Side-chain changes in a minibinder designed against a Pseudoclavibacter peroxiredoxin

Target, peroxiredoxin (alkyl hydroperoxide reductase subunit C): MSEFAPPLESISLVDHRGGMRVVAGPAASARLLVFVPGAFTPVCADEVRELVELVDSARNTGRSSALAPGFEVFVVATDSAATLRAWLHDLGADGVLTGCSDFWPHGRAARAYGAFDEGSGAATRRTFLLRADGSYRLVASAHPGEARVRADHAAALHLLAEGL

Starting binder, 63 residues: MKFTDEELIEILPEIFEEFLFYLKEFIRVRKEKPEESPREQYVKFKIKYLLKLWKKLKDKFLA

The two are predicted to dock like this:
Amino acid sequence: MSEFAPPLESISLVDHRGGMRVVAGPAASARLLVFVPGAFTPVCADEVRELVELVDSARNTGRSSALAPGFEVFVVATDSAATLRAWLHDLGADGVLTGCSDFWPHGRAARAYGAFDEGSGAATRRTFLLRADGSYRLVASAHPGEARVRADHAAALHLLAEGL
Amino acid sequence: MKFTDEELIEILPEIFEEFLFYLKEFIRVRKEKPEESPREQYVKFKIKYLLKLWKKLKDKFLA
């Protein structure tokens, strides 16, 4: 069992629908923060499709608790909000996942979480579980070109569905 | 991929500006390193897909 780290300084990013999402620091809900190297890459697309399936399942299972606040799942990349919108729409994910643009300042959120590759200028494949108070924990990662393990995302989503 | 005209008006210009950002980045990266770097590989990839995406959405908007 890894411990939660203290909250980072607050960061808000523009989401794929033009809203603002708190990706670091306190917010109304717990969140899963999924960094991806970029929209429209094959590995990222496979991971997003898998996430949609897992999130739908977790929300259906967790619906039984009327007292639990909802949770949100953010896909964060150094693409623009418009690119993320088009990408998530293409994958059938735009009603399930929230795309958050780390485009400008470039990689600001990824850098804060230690999920930025200075060589490529893209986010690395790291997934963080965030409590509402902004404390966070790394729950999945993968090497370049490899997908994160499905079971790691499923376990994190199970914790969120239970009211983390 | 279906978007309303209102949605296309919002996203088409931003996708094009993102494409221009990466095109400028490609020029900068080539000046700094003559051999292909991980950044150049990523930027080329982004240019290719953003142009294809923009063209596809633009054609639907202008149809």

The site combined a helical stretch of the target, from A81 to D90, with loops carrying P37, F40, T41, T78 to S80, F103 and S120 to A122. The binder's N-terminal loop lay by target A86, H89 and D90. Its first helix ran past target R85, A82, S80 and F103, while its second faced F40, D79, T83 and the S120 loop.

All structures and shifts in binding described here came from computation, not from experiment. Each candidate was made from the running best and compared with it. Changes always refer to binder residues.

Candidate 1. K2N with Y42I was predicted to be strongly deleterious. K2, in the binder's N-terminal loop, had made a backbone hydrogen bond to target H89, whereas N2 had no lasting contact. On helix 2, Y42 had hydrogen-bonded to target T78 and the P37 backbone and rested against A122; I42 only grazed S120 and A122. Binder K46 and Y49 picked up contacts and E7 lost its packing against target R85. The cost could not be assigned to either change alone.

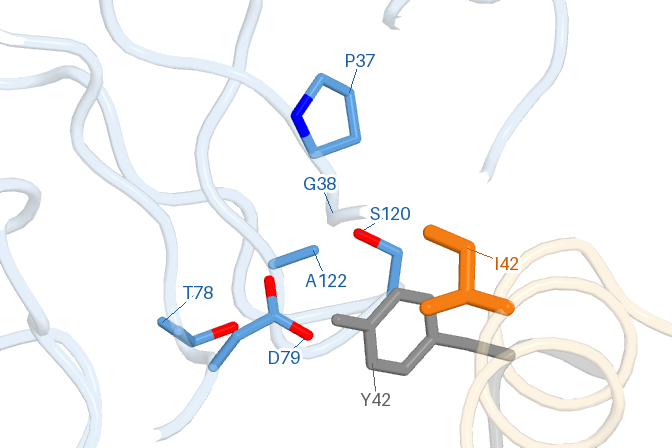
Y42I near target P37, T78, S120 and A122, with the old side chain in gray, the new one in orange and target residues in blue. Throughout, dashed lines are the polar contacts of just the one model drawn; the discussion ignores those that don't recur across predictions.

Candidate 2. Y22F, on helix 1, underperformed in silico. The ring still lay against target F103, but removing the hydroxyl removed the hydrogen bond to the T78 backbone, and binder E18 no longer packed against target D79. As the only change, it suggested that this position needed a polar tip as well as a ring.

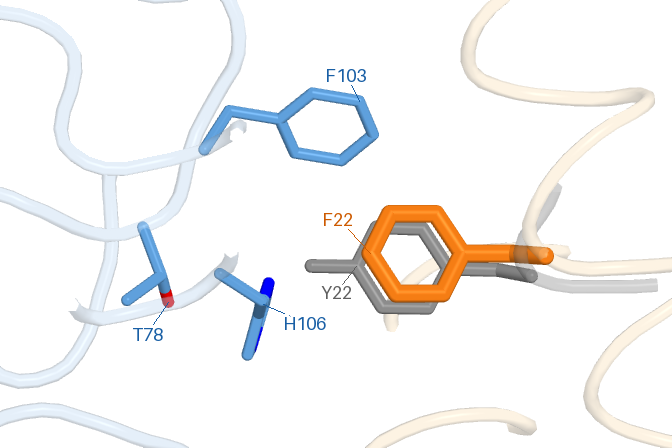
Y22F with target T78, F103 and H106.

Candidate 3. With I11M, the modelled interaction got much stronger. On helix 1, I11 had reached only target A82, while M11 spread across A82, R85 and A86. A longer, unbranched side chain probably fitted better over the small alanines and the aliphatic stem of the arginine. Binder F21 also gained contact with target H106, although E10 lost its salt bridge to R85. This candidate became the running best.

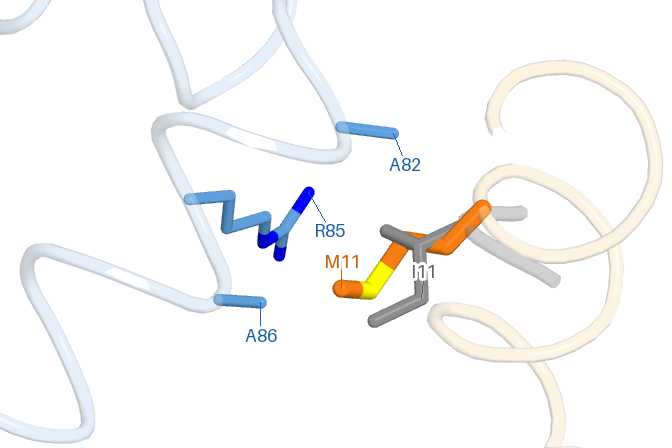
I11M with target A82, R85 and A86.

Candidate 4. Together, E7L, F21T and K46A were predicted to be very harmful. Binder E7 had formed a salt bridge with target R85, K46 another with D79, and F21 had lain against F103, W104 and H106. The variant could not be placed reliably on the target, so its contacts were unknown. Removing complementary charges and an aromatic ring at once was a plausible cause.

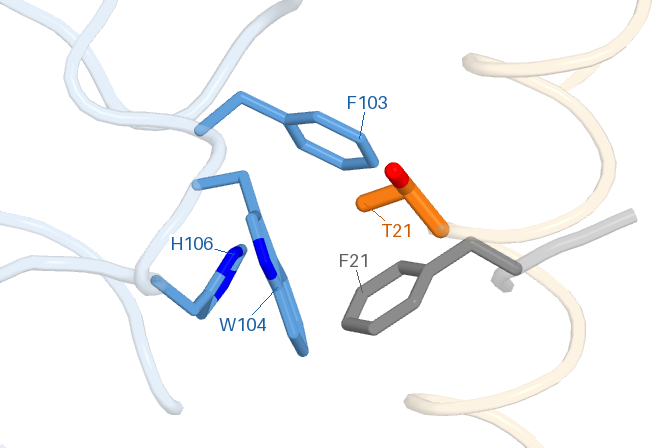
F21T with target F103, W104 and H106, the variant overlaid on the earlier design's pose.

Candidate 5. M11W plus R39Y underperformed badly in silico. M11 had covered target A82, R85 and A86, and R39, on helix 2, had hydrogen-bonded to the backbone of G119, S120 and G121. No dependable binding position emerged. A rigid indole may have been too bulky against the target helix, or tyrosine may have suited the glycine-rich loop poorly.

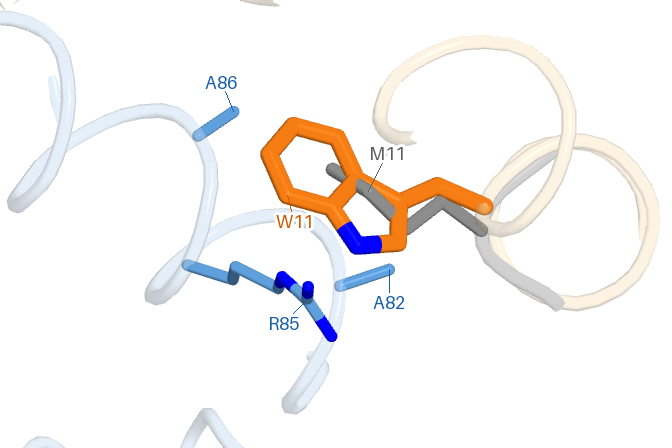
M11W with target A82, R85 and A86.

Candidate 6. The combination of F19Y, F21W and I27G, all on helix 1, was predicted to be beneficial. Positions 19 and 27 had no persistent target contact before or after. W21 met the same target residues as F21 had: F103, W104 and H106. Its larger ring may have covered this aromatic patch more fully, though indirect effects of the other changes could not be excluded. All three were carried into the new running best.

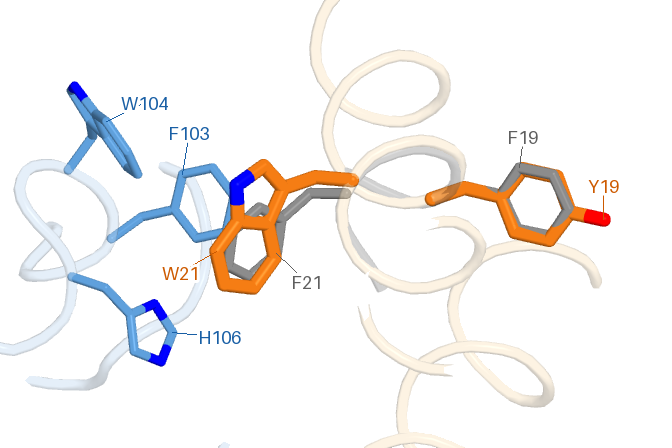
F21W and F19Y, shown with target F103, W104 and H106.

Candidate 7. M1G and K2G made the modelled interaction much weaker. Binder M1 had rested on target A86 and D90, and the K2 backbone had bonded to H89. The variant's placement was too uncertain to interpret. Consecutive glycines may have left the terminus too flexible, but that remained a guess.

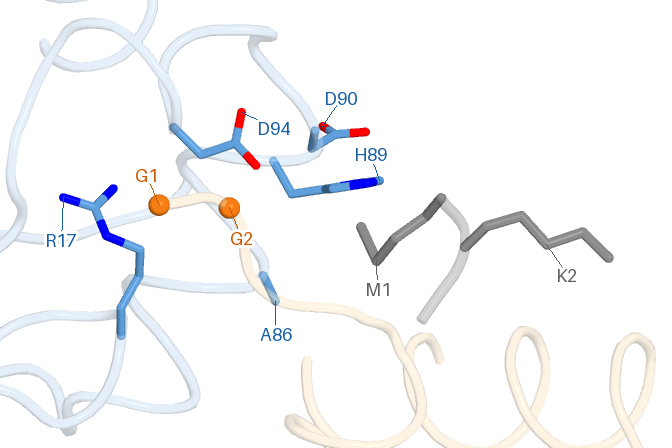
M1G and K2G with target A86, H89 and D90, the variant overlaid on the earlier design's pose.

Candidate 8. K56R was predicted to be neutral. K56, on helix 2, had no stable contact with the target, whereas R56 formed a salt bridge with D90. A charge pair at the edge of an interface competes with water, which might explain why it brought no clear gain. The change was not kept.

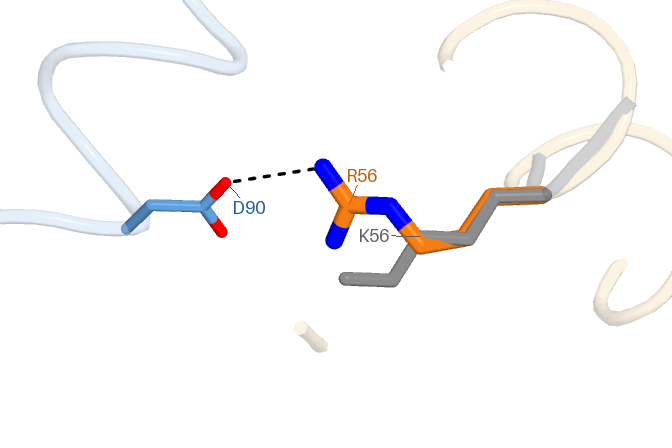
K56R with target D90.

Candidate 9. E7R, E14K and R39Y were jointly predicted to be highly deleterious. In the running best, E7 only brushed target R85, E14 lay against S80 and A82 and hydrogen-bonded to the A81 and A82 backbone, and R39 held the G119 to G121 loop. The variant found no trustworthy pose. Lysine could not accept hydrogen bonds as glutamate did, and R7 may have repelled R85. R39Y had also appeared in candidate 5, making it suspect, though it was never tested alone.

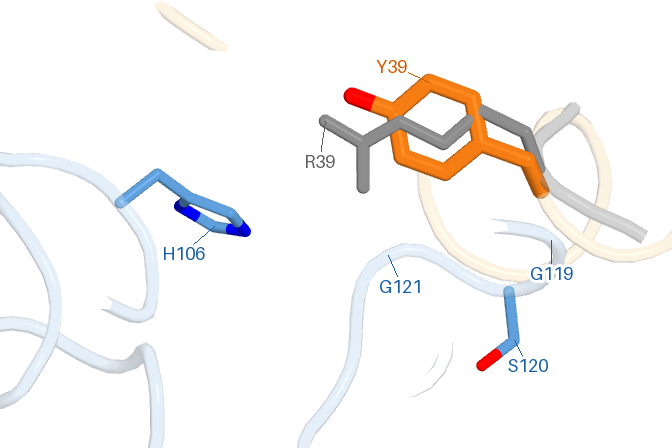
R39Y with target H106, G119, S120 and G121.

Candidate 10. Y42H with Y49T, both on helix 2, outperformed the running best in silico. H42 kept contact with target A122 but gave up the hydrogen bonds to P37 and T78. T49 stayed against F40 but lost the tyrosine's contact with T83 and hydrogen bond to D79. Elsewhere, binder Y22 gained a hydrogen bond to target H106, while R39 lost those to the S120 and G121 backbone. These mostly lost contacts did not readily explain the gain, and they suggested that Y42's hydrogen bonds alone had not decided candidate 1. Both changes entered the running best.

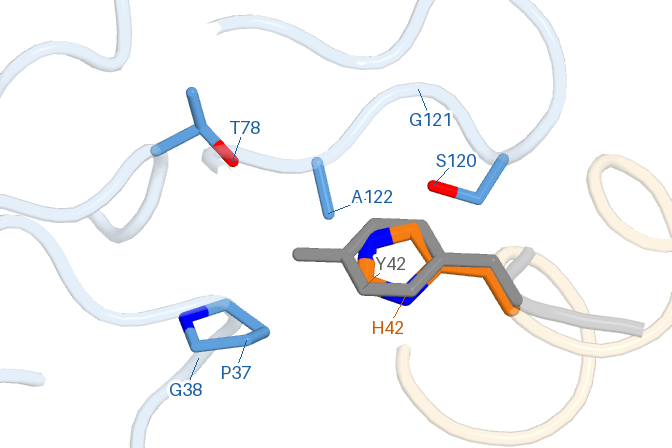
Y42H with target P37, T78, S120 and A122.

Candidate 11. The set K24A, L51F and L62N was predicted to be harmless but no help. Position 24 on helix 1 and positions 51 and 62 on helix 2 made no sustained target contact in either form, consistent with the flat result. The running best was unchanged.

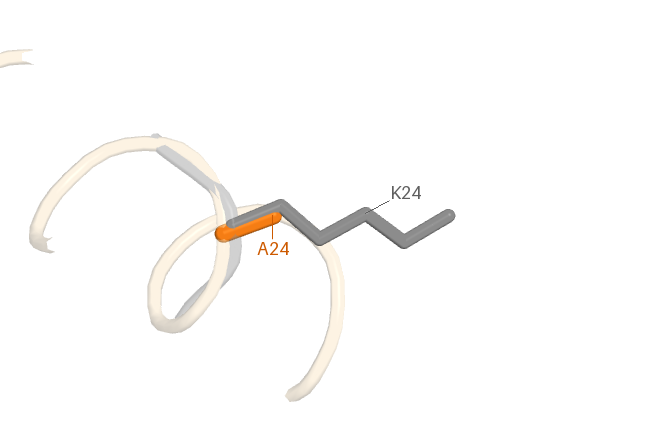
K24A, with no target residue near enough to be drawn.

Candidate 12. The modelled interaction got weaker with M1K, F3L and E7W. K1 traded methionine's packing against target A86 and D90 for a backbone hydrogen bond to H89. F3 had spanned R85, A86 and H89, but the smaller L3 reached only H89. W7 still lay against R85 but could not form the salt bridge. Thinner coverage of the target helix and the missing charge pair may both have contributed.

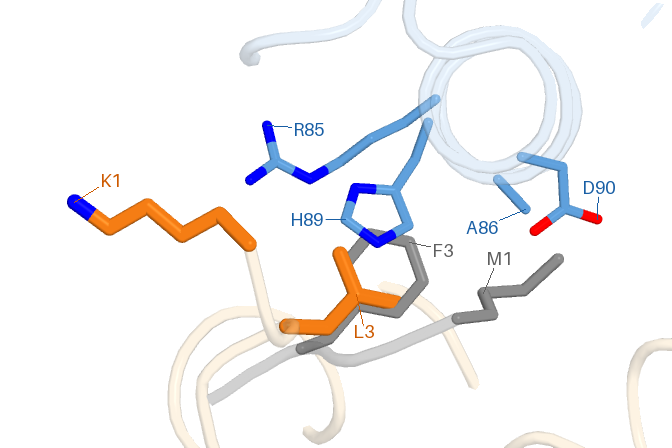
F3L and M1K with target R85, A86, H89 and D90.

Candidate 13. V43T left the modelled interaction about as strong as before. Neither of these similarly shaped side chains on helix 2 engaged the target. Nearby, binder R39 gained a salt bridge with target E118 and lost its packing against G121. The change was not carried forward.

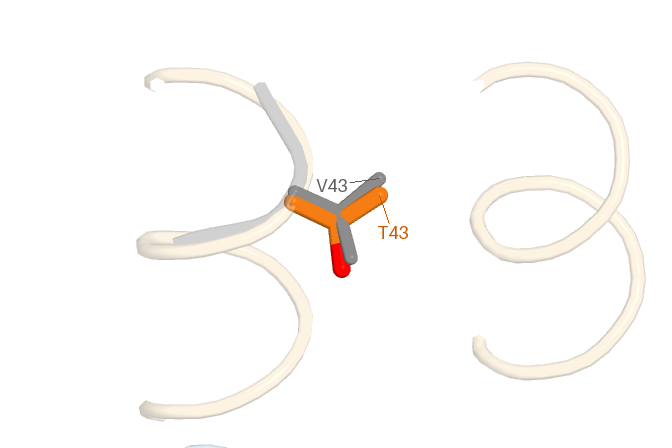
V43T, with no target residue within drawing range.

Candidate 14. Pairing E7N with Y22Q was predicted to be severely harmful. E7 had been salt-bridged to target R85, and Y22 had lain against F103 while hydrogen-bonding to H106 and the T78 backbone. The complex could not be modelled with confidence. The amides offered neither the charge nor the ring, and the result agreed with the sensitivity of position 22 in candidate 2.

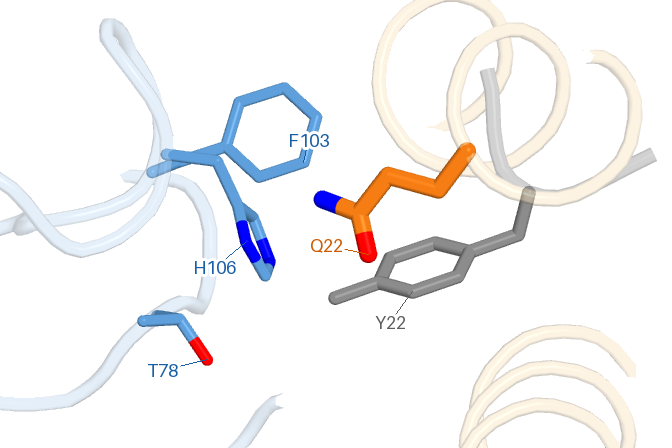
Y22Q with target T78, F103 and H106, the variant overlaid on the earlier design's pose.

Candidate 15. K2L, F45V and K46L underperformed by a wide margin in silico. L2 made only glancing contact with target H89, without the backbone hydrogen bond. On helix 2, V45 touched F40 where F45 had touched T41, and L46 leaned on T83 in place of the salt bridge to D79. Binder M1 also came away from A86 and D90, and R39 lost its backbone bond to G119. Leaving D79 without its lysine partner may have been costly, as possibly in candidate 4.

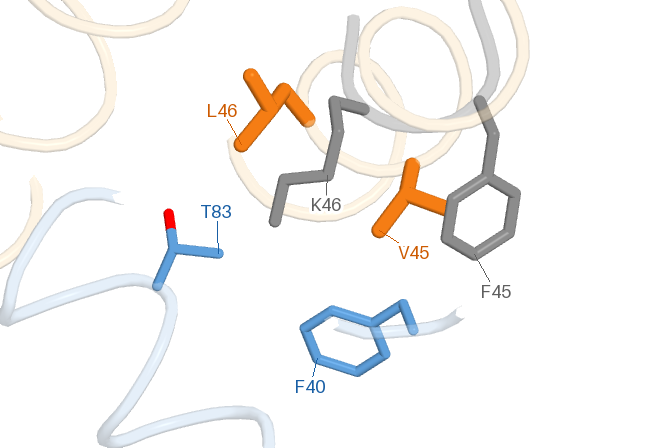
F45V and K46L with target F40 and T83, the old binder overlaid on the new pose.

Candidate 16. For K2G with K58L, the predicted effect was neutral. Position 58, on helix 2, stayed clear of the target. G2 lost the hydrogen bond to target H89 and merely skimmed it, M1 left A86 and D90, and R39 lost its packing against G121. These terminal contacts therefore looked dispensable here, so their loss seemed insufficient to explain candidates 1, 7 or 15. Neither change was kept.

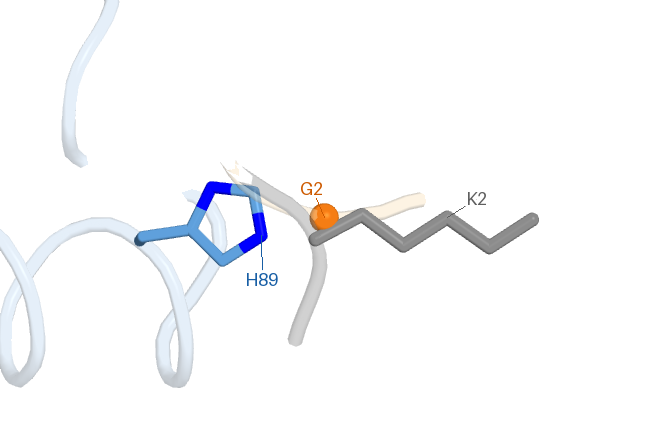
K2G with target H89.

Candidate 17. I15M, E18R and F45Y left the modelled interaction far weaker. I15 had contacted target A82, and F45 had contacted T41. E18 had lain against D79, S80 and F103, hydrogen-bonding to the S80 backbone and to S80 and T83, despite sitting near the like charge of D79. The variant had no reliable placement. Arginine might have complemented D79 but could not accept those hydrogen bonds, a possible explanation that the accompanying changes left unproven.

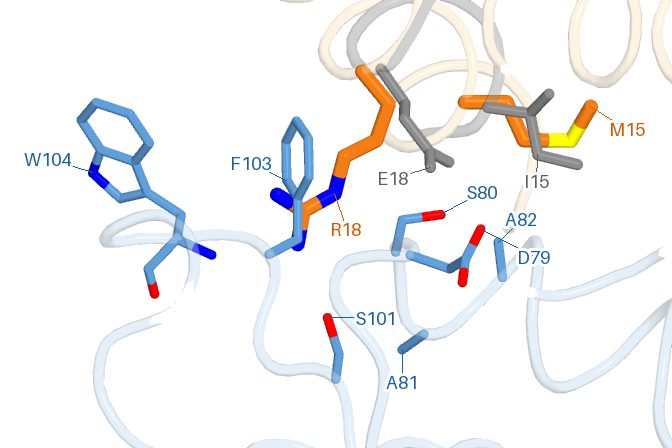
E18R and I15M with target D79, S80, A82 and F103, the variant overlaid on the earlier design's pose.

The best design overall was candidate 10, carrying I11M, F19Y, F21W, I27G, Y42H and Y49T. It far outperformed the starting binder in silico, and its interface was predicted with confidence.

Final binder: MKFTDEELIEMLPEIFEEYLWYLKEFGRVRKEKPEESPREQHVKFKIKTLLKLWKKLKDKFLA

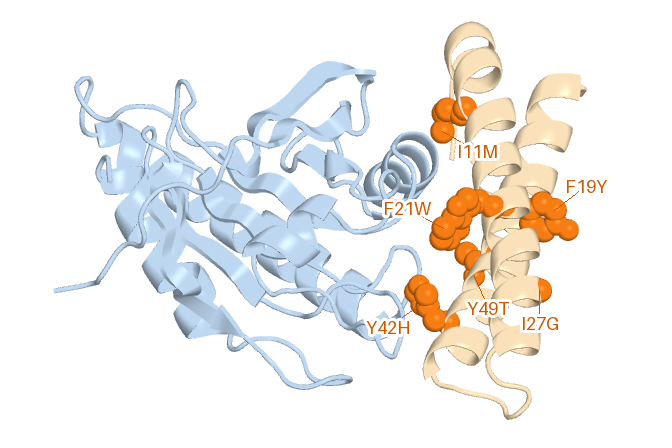
The final complex, with the target in pale blue, the binder in pale orange and side chains that differ from the start as orange spheres.

Against this target, the predictions favored a flexible hydrophobic methionine at binder position 11, over target A82, R85 and A86, and a tyrosine at 22, whose ring met F103 and whose hydroxyl reached the T78 backbone. Single changes supported both. Grouped changes pointed to a large aromatic at 21 against F103, W104 and H106, and to phenylalanine at 3 against the target helix. They also favored keeping the hydrogen-bond acceptors E14 and E18 by target S80 to T83, E7 opposite R85, K46 opposite D79, and R39 along the G119 to G121 loop. Histidine at 42 and threonine at 49 were favored as a pair, while binder I15, F45, L50 and L53 supplied further nonpolar contact with target A82, T41, T83 and F40.

The predictions disfavored removing the hydroxyl at 22, along with combinations that reversed or erased those binder charges, shrank the aromatics at 3, 21 or 45, or put glycine at both 1 and 2. An extra salt bridge to target D90 or E118 brought no predicted gain, nor did the candidates that changed only positions away from the interface.